# Reading an Interface: A Minibinder on a Fungal Dehydrogenase

The target is 3-hydroxyacyl-CoA dehydrogenase type-2 from the fungus Colletotrichum, possibly a single domain of it. The binder is a minibinder of 65 residues. No laboratory measurements stand behind this lesson: the structures and the binding outcomes are all computed predictions.

Target sequence: MKIEGRTFIVTGGASGIGRGCVNMVILNGGNAAVIDTNSDLGASAATELGTSMKFLHCDINITQSVTNAIKAAVDWAKEAGKPIGGIITAAGIGHSCVARKLNLLDAERVPCSYEHIETVLNVNLRGTLDPIRQLLPHLASVSPEGRDGERVL

Starting design: SFLSLISVYWDENEGRIRTRVIIVGEKPEDAGLSPAEKRRKREREALRRFQAIIDELERRYRANQ

Backbone model:
């Protein structure tokens, strides 16, 4: 993974492990397109990190919001002259902790229903995989001239 | 509870898209820590492994120049 001179998309990049990845990308000479729903943390991070970061508000559970954010990140990479190098999805499986949201009945030791499990999987896996799925055509279609011919040669 | 990092990137050395997955779970030795402390430890471990991937790929890139 070449970071210097490249733009990386980081989902969940406003805080936690995602913010750690953003910091590492920038320290290695890359740009970070931060996709997050927390606009306050996103704006704070953008102020701290300057022109090496762009905050893109996104509800990761809404495919059109993801489409808009990915397009904006790709456009920014072109404007900055730093081609897309990849995407980093910082997802905590703890986002799928059903017990915190749904008050599972531990006293009876009844496991979550399959309907519950399917809901959690659809929301969390889709939110992790959808940004990747939507970036892949842009990553594969980047012009060789835009990347100094490195990808096709 | 687990933390995951999925990196999908262009591999300059192989000329293709690659995927790397880091998964960090809770350790039994940390059972006495608060939930916040456990999360911070998992985050530090995940970032340490992410940095190791960056360093490995930089070494490979330089070796092929």
């Amino acid at each position: 993974m070449k970071i210097e001179g490249r733009t990386f998309i980081v989902t969940g990049g406003a805080s936690g492990i995602g913010r750690g990845c953003v910091n590492m990308v920038i320290l290695n000479g890359g740009n970070a397109a931060v996709i997050d729903t927390n606009s306050d943390l996103g704006a704070s991070a953008a102020t701290e990190l300057g022109t090496s970061m762009k905050f893109l508000h996104c509800d990761i559970n809404i495919t059109q919001s993801v489409t808009n954010a990915i397009k904006a990140a790709v456009d920014w990479a072109k404007e900055a002259g730093k081609p897309i190098g990849g995407i980093i999805t910082a997802a905590g499986i703890g986002h799928s902790c059903v017990a915190r949201k749904l008050n599972l009945l531990d006293a009876e030791r009844v496991p979550c229903s399959y309907e519950h499990i399917e809901t959690v999987l659809n929301v969390n896996l889709r939110g992790t995989l959808d940004p990747i799925r939507q970036l892949l055509p842009h990553l594969a279609s980047v012009s060789p001239e835009g990347r100094d011919g490195e990808r096709v040669l | 509870s687990f933390l995951s990092l999925i990196s999908v990137y262009w591999d300059e050395n192989e000329g293709r898209i690659r995927t790397r997955v880091i998964i960090v779970g809770e350790k039994p030795e940390d059972a006495g820590l608060s939930p916040a402390e456990k999360r911070r430890k998992r985050e530090r471990e995940a970032l340490r492994r992410f940095q190791a991937i960056i360093d490995e790929l930089e070494r490979r890139y330089r070796a092929n120049q």

## How the starting design sits

Two parts of the binder do most of the work in the predicted complex. Strand 1 lies alongside a target strand, and the backbones of binder residues S4, I6, V8 and W10 hydrogen-bond with those of target residues A91, T89, I87 and G85. Helix 1 lies against a target helix, where binder residues L47, F50 and Q51 meet a mostly greasy surface that includes I17, C21 and M24.

Between the two, L5 of the binder reaches I17, C21 and A90 of the target. In the loop after strand 1, the binder's E12 forms a salt bridge with the target's R6. This design is the first parent sequence. An edit is carried forward only if it improves the prediction.

## Strand 1 and the loop that follows it

Problem: E12 sits in the loop just after strand 1. E12V swaps its negative charge for a small greasy side chain. If E12V were made, would predicted binding to the target suffer?

Solution: No, it is expected to hold steady, and the parent sequence stays as it is. E12 pairs with R6 of the target, while V12 only grazes K2 and D148. Since the salt bridge disappears at no predicted cost, it probably contributes little on balance.

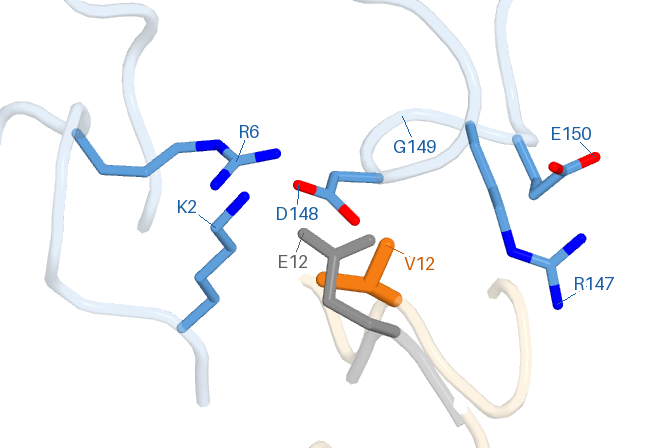
E12V, with the old side chain in gray, the new one in orange, and target residues K2, R6, R147, D148, G149 and E150 in blue. These views use one predicted model apiece and draw its polar contacts as dashes; a bond that most other predictions lack is treated as absent in the text.

Problem: I6 is in the middle of strand 1. I6L keeps the side chain greasy and the same size but changes its shape. True or false: I6L would boost the binder's predicted affinity for the target.

Solution: False; predicted affinity goes down, so the parent sequence is kept. The backbone hydrogen bonds with T89 survive, and L6 even gains a contact with I132 of the target. The contacts do not explain the drop.

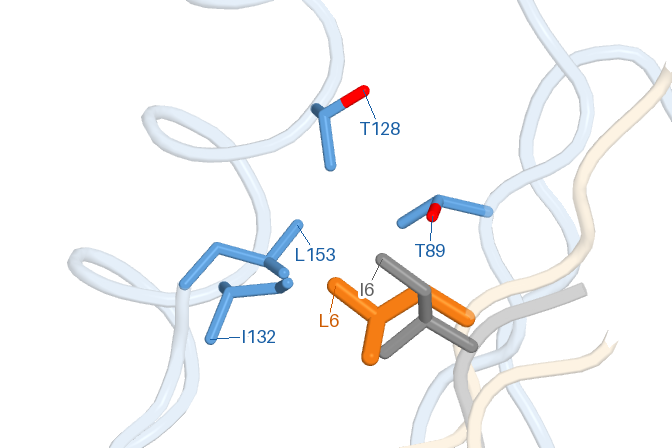
I6L, shown with target residues T89, T128, I132 and L153.

Problem: S7 is the next residue along strand 1. S7R replaces a small polar side chain with a long, positively charged one. Is there any predicted binding penalty from S7R?

Solution: Yes, a large one, and the parent sequence is unchanged. S7 touches I87 and I88 of the target only lightly. With R7 the prediction no longer settles on a reliable complex, so there are no new contacts to read. A likely reason is that a charge is poorly suited to these greasy neighbors.

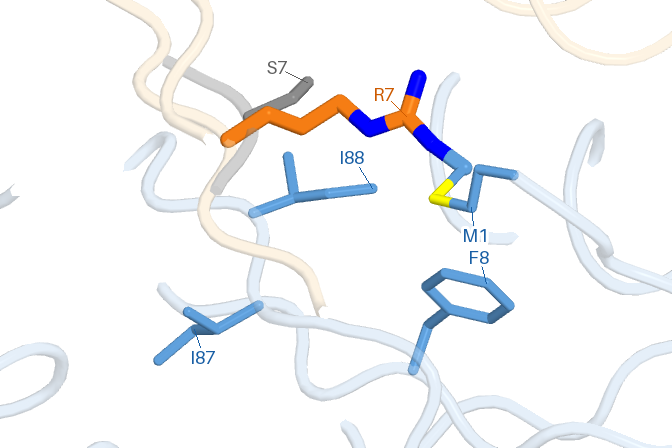
S7R, shown with target residues M1, F8, I87 and I88.

## The middle of helix 1

Problem: Q51 lies midway along helix 1. Q51Y brings in a larger, aromatic side chain that can still hydrogen-bond. Does Q51Y undermine what the parent sequence is already predicted to do well against the target?

Solution: Yes, it undermines it, and the parent sequence stays. Q51 rests against M24 of the target. Y51 keeps that contact and adds a hydrogen bond to the backbone of G20, while the binder's I54 gains M1 and M24. In exchange, L47 loses M24. Perhaps the extra bulk disturbs the neighboring packing by more than the new bond repays.

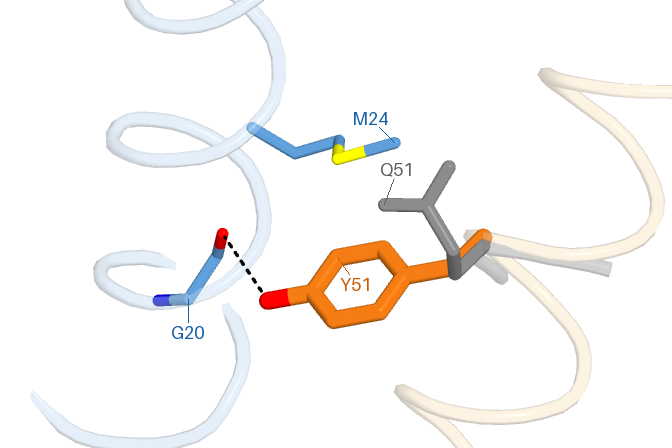
Q51Y, shown with target residues G20 and M24.

Problem: Q51M tests the same position with a greasy, flexible side chain of similar length. If Q51M were made, would predicted binding suffer?

Solution: Yes, it is expected to suffer, so Q51 remains. M51 still meets M24, and new contacts appear elsewhere: L5 with I88, I17 of the binder with L153, and I54 with M1. However, L47 and F50 both lose M24. Both edits at position 51 cost L47 that contact, which may be part of the problem.

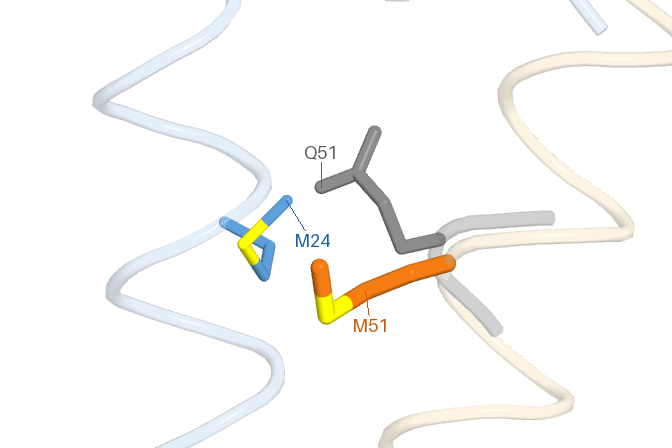
Q51M, shown with target residue M24.

## Strand 1 and its loop, revisited

Problem: L5 is near the start of strand 1. L5K exchanges a greasy side chain for a positively charged one. True or false: L5K would boost predicted affinity for the target.

Solution: False; predicted affinity falls sharply, and the parent sequence is kept. L5 nestles against I17, C21 and A90 of the target. K5 yields no dependable complex, so its contacts cannot be judged. The likely trouble is a charge placed where the surroundings are mostly greasy.

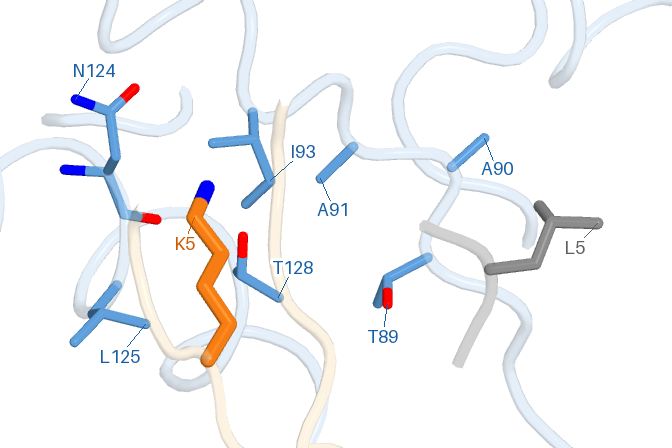
L5K, laid onto the earlier design's pose, with target residues T89, A90, A91, I93, N124, L125 and T128.

Problem: L5I keeps position 5 greasy and equal in size, altering only the shape. Is there any predicted binding penalty from L5I?

Solution: None; it is a predicted bonus, and a plain one. L5I is carried forward into a new parent sequence. Oddly, the listed contacts shrink, from I17, C21 and A90 to C21 alone. They do not account for the gain, though the edit does preserve the greasy character of the spot.

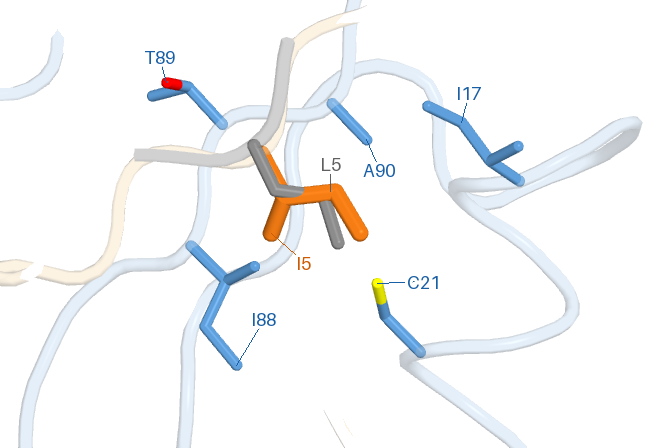
L5I, shown with target residues I17, C21, I88, T89 and A90.

Problem: E12 comes up again, now in the parent sequence carrying I5. E12Y trades the negative charge for a bulky aromatic ring. Does E12Y undermine what the parent sequence is predicted to do well?

Solution: Yes, it undermines it badly, and E12 stays. The salt bridge with R6 gives way to a hydrogen bond with the same residue, and Y12 also leans on K2 of the target. Meanwhile the whole predicted pose shifts, possibly because the loop has little room for so large a side chain.

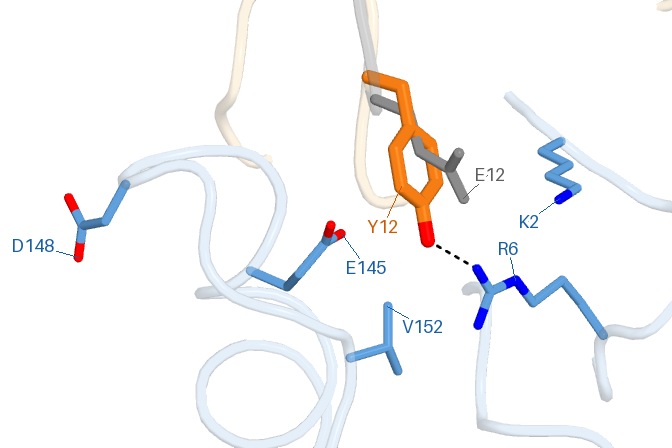
E12Y, shown with target residues K2, R6, E145, D148 and V152.

## Along helix 1 and back to the loop

Problem: R60 is near the far end of helix 1. R60A cuts a long charged side chain down to a stub. If R60A were made, would predicted binding suffer?

Solution: No, it is expected to hold steady, and the parent sequence does not change. Neither R60 nor A60 has a lasting contact with the target, which fits the flat result.

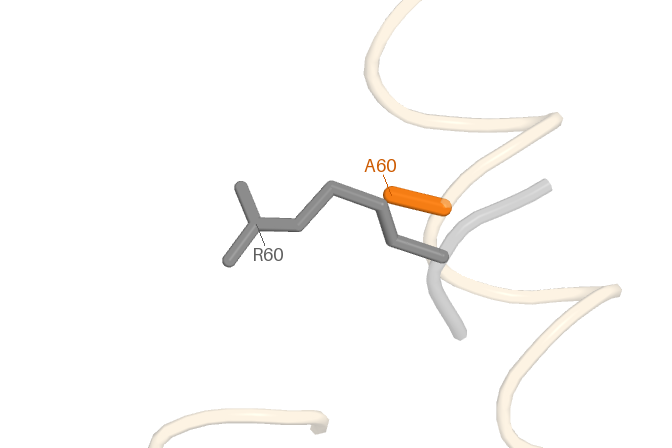
R60A, where no target residue is close enough to be drawn.

Problem: F50 is on the middle stretch of helix 1. F50L keeps the side chain greasy but makes it smaller and removes the ring. True or false: F50L would boost predicted affinity.

Solution: False; predicted affinity drops a long way, so F50 remains. F50 fills a spot beside C21, M24 and I88 of the target. With L50 the prediction gives no trustworthy complex. The smaller side chain probably cannot fill the space the ring occupies.

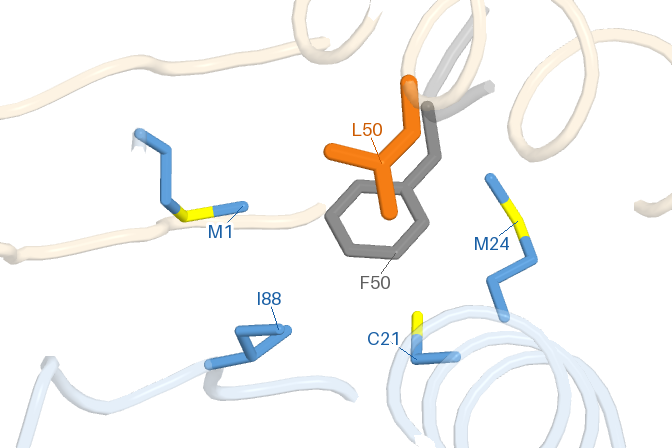
F50L, shown with target residues M1, C21, M24 and I88.

Problem: E12K reverses the charge in the loop after strand 1. Is there any predicted binding penalty from E12K?

Solution: Yes, a penalty, and the parent sequence keeps E12. The salt bridge with R6 is replaced by one with E150 of the target. Nearby, I5 gains I17 while E43 of the binder loses it. A positive charge in a region that holds R6 and K2 may be repelled, which would fit neutral V12 being tolerated better.

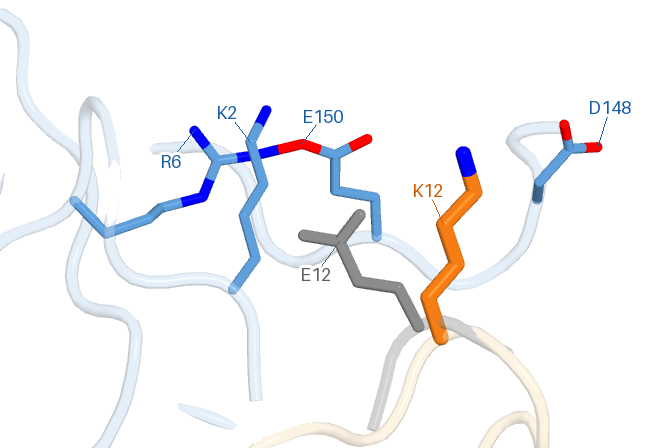
E12K, shown with target residues K2, R6, D148 and E150.

Problem: L47 sits in the first half of helix 1. L47Y introduces a larger aromatic side chain with a polar tip. Does L47Y undermine what the parent sequence is predicted to do well?

Solution: Yes, it undermines it, and L47 stays. Y47 keeps L47's contacts with I17, G20 and M24 and adds hydrogen bonds to the backbones of G16 and I17. I5 also gains I17, but E43 loses it. Perhaps the added bulk strains a close fit, though the contacts alone do not settle the matter.

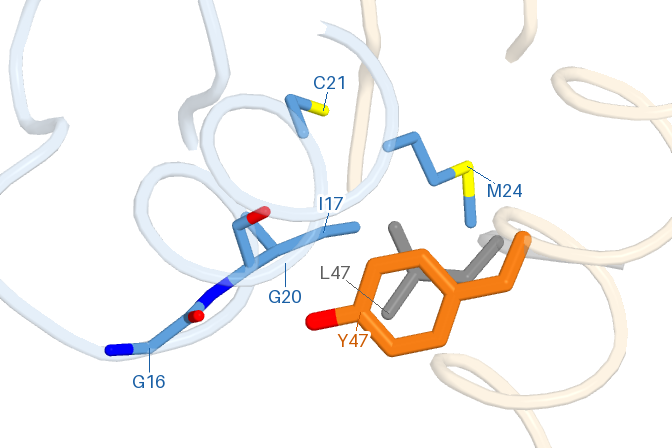
L47Y, shown with target residues G16, I17, G20, C21 and M24.

## Strand 1 and the two ends of helix 1

Problem: S7D puts a negative charge at the position in strand 1 where R7 was tried earlier. If S7D were made, would predicted binding suffer?

Solution: Yes, it is expected to suffer greatly, and S7 remains. The light touch on I87 and I88 gives way to a prediction with no dependable complex. Charges of either sign fail here in the computation, which suggests that charge itself is unwelcome beside these greasy residues.

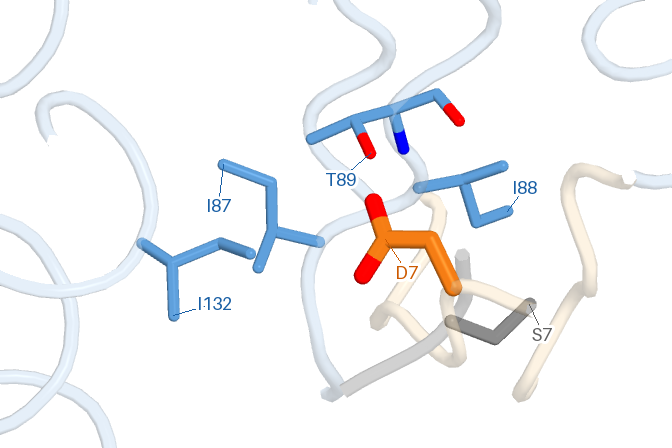
S7D, laid onto the earlier design's pose, with target residues I87, I88, T89 and I132.

Problem: E43 is near the start of helix 1. E43D keeps the negative charge on a shorter side chain. True or false: E43D would boost predicted affinity for the target.

Solution: False; predicted affinity goes down, and the parent sequence holds. E43 rests against I17 of the target, but D43 barely reaches it. I5 gains I17 and W10 gains G146, yet neither makes up the loss. The shorter reach is a plausible cause.

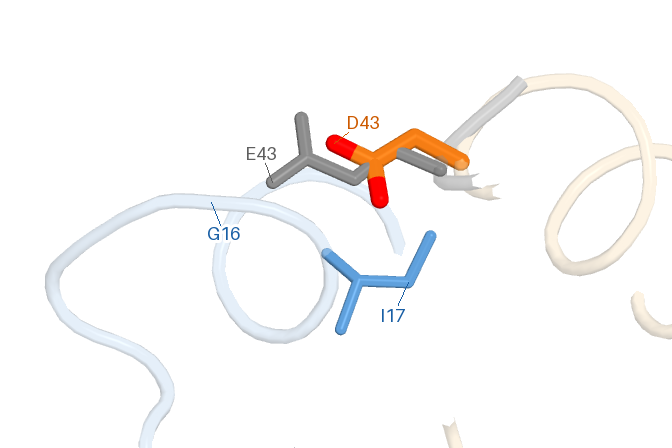
E43D, shown with target residues G16 and I17.

Problem: E43Q does the reverse, keeping the length and removing the charge. Is there any predicted binding penalty from E43Q?

Solution: None, and no bonus either, so E43 stays. Q43 keeps the contact with I17. Taken with E43D, this suggests that length matters more than charge at position 43.

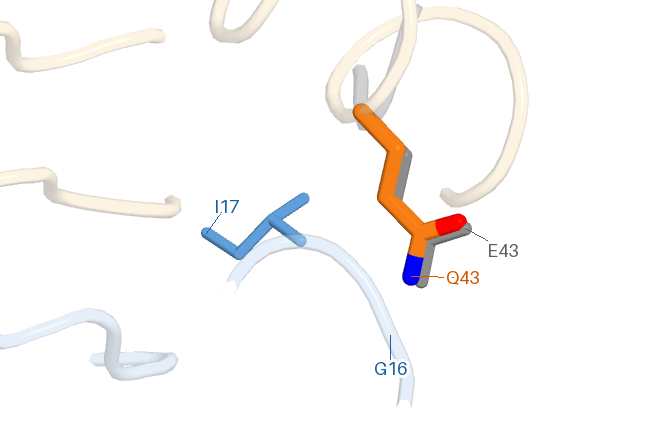
E43Q, shown with target residues G16 and I17.

Problem: S7F places a large, greasy aromatic ring at position 7 of strand 1. Does S7F undermine what the parent sequence is predicted to do well?

Solution: No, it builds on it, with a large predicted gain. S7F joins L5I in the new parent sequence. Where S7 only brushed I87 and I88, F7 settles against M1, F8 and I88 of the target. W10 also gains V142, and Y61 takes up a contact with M1 as L57 gives one up. A greasy ring probably suits this greasy patch.

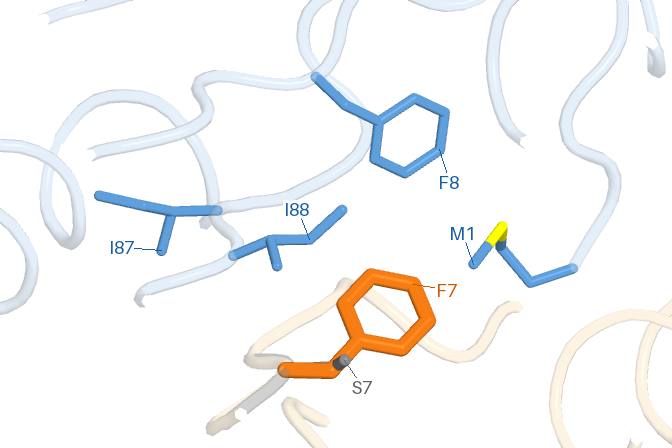
S7F, shown with target residues M1, F8, I87 and I88.

Problem: R60A returns, this time in the parent sequence carrying I5 and F7. If it were made, would predicted binding suffer?

Solution: No, it is again expected to hold steady, and R60 is kept. Position 60 still has no lasting target contact. W10 loses V142, but without a visible cost.

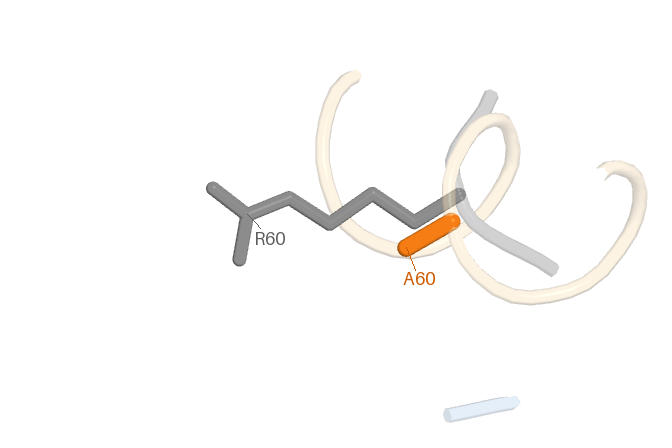
R60A in the later parent sequence, where no target residue is close enough to be drawn.

## The finished complex

The best design overall is the starting sequence with two edits, L5I and S7F. Its predicted binding is far stronger than the starting design's, and its predicted interface is confident.

Final design: SFLSIIFVYWDENEGRIRTRVIIVGEKPEDAGLSPAEKRRKREREALRRFQAIIDELERRYRANQ

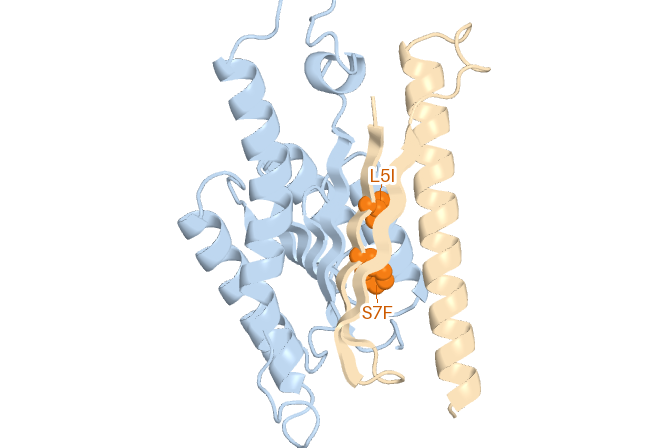
The whole final complex, with the target in pale blue, the binder in pale orange, and the side chains that differ from the start as orange spheres.

## What this target wants from a binder

The predictions favor a strand paired with the target's own, with greasy side chains on it. Position 5 wants a greasy residue, isoleucine over leucine, and position 6 prefers isoleucine too. Position 7 favors a phenylalanine that can cover M1, F8 and I88. Charge is best avoided at positions 5 and 7.

On helix 1, the predictions favor keeping F50 for its size, L47 over a bulkier tyrosine, and Q51 over either tyrosine or methionine. Position 43 needs the length of glutamate or glutamine to reach I17. In the loop, position 12 tolerates glutamate or valine, but lysine and especially tyrosine are predicted to hurt. Position 60 appears free to vary, at least to alanine. A final caution is that extra contacts did not guarantee a better prediction: Q51Y and L47Y both gained hydrogen bonds and still fell behind.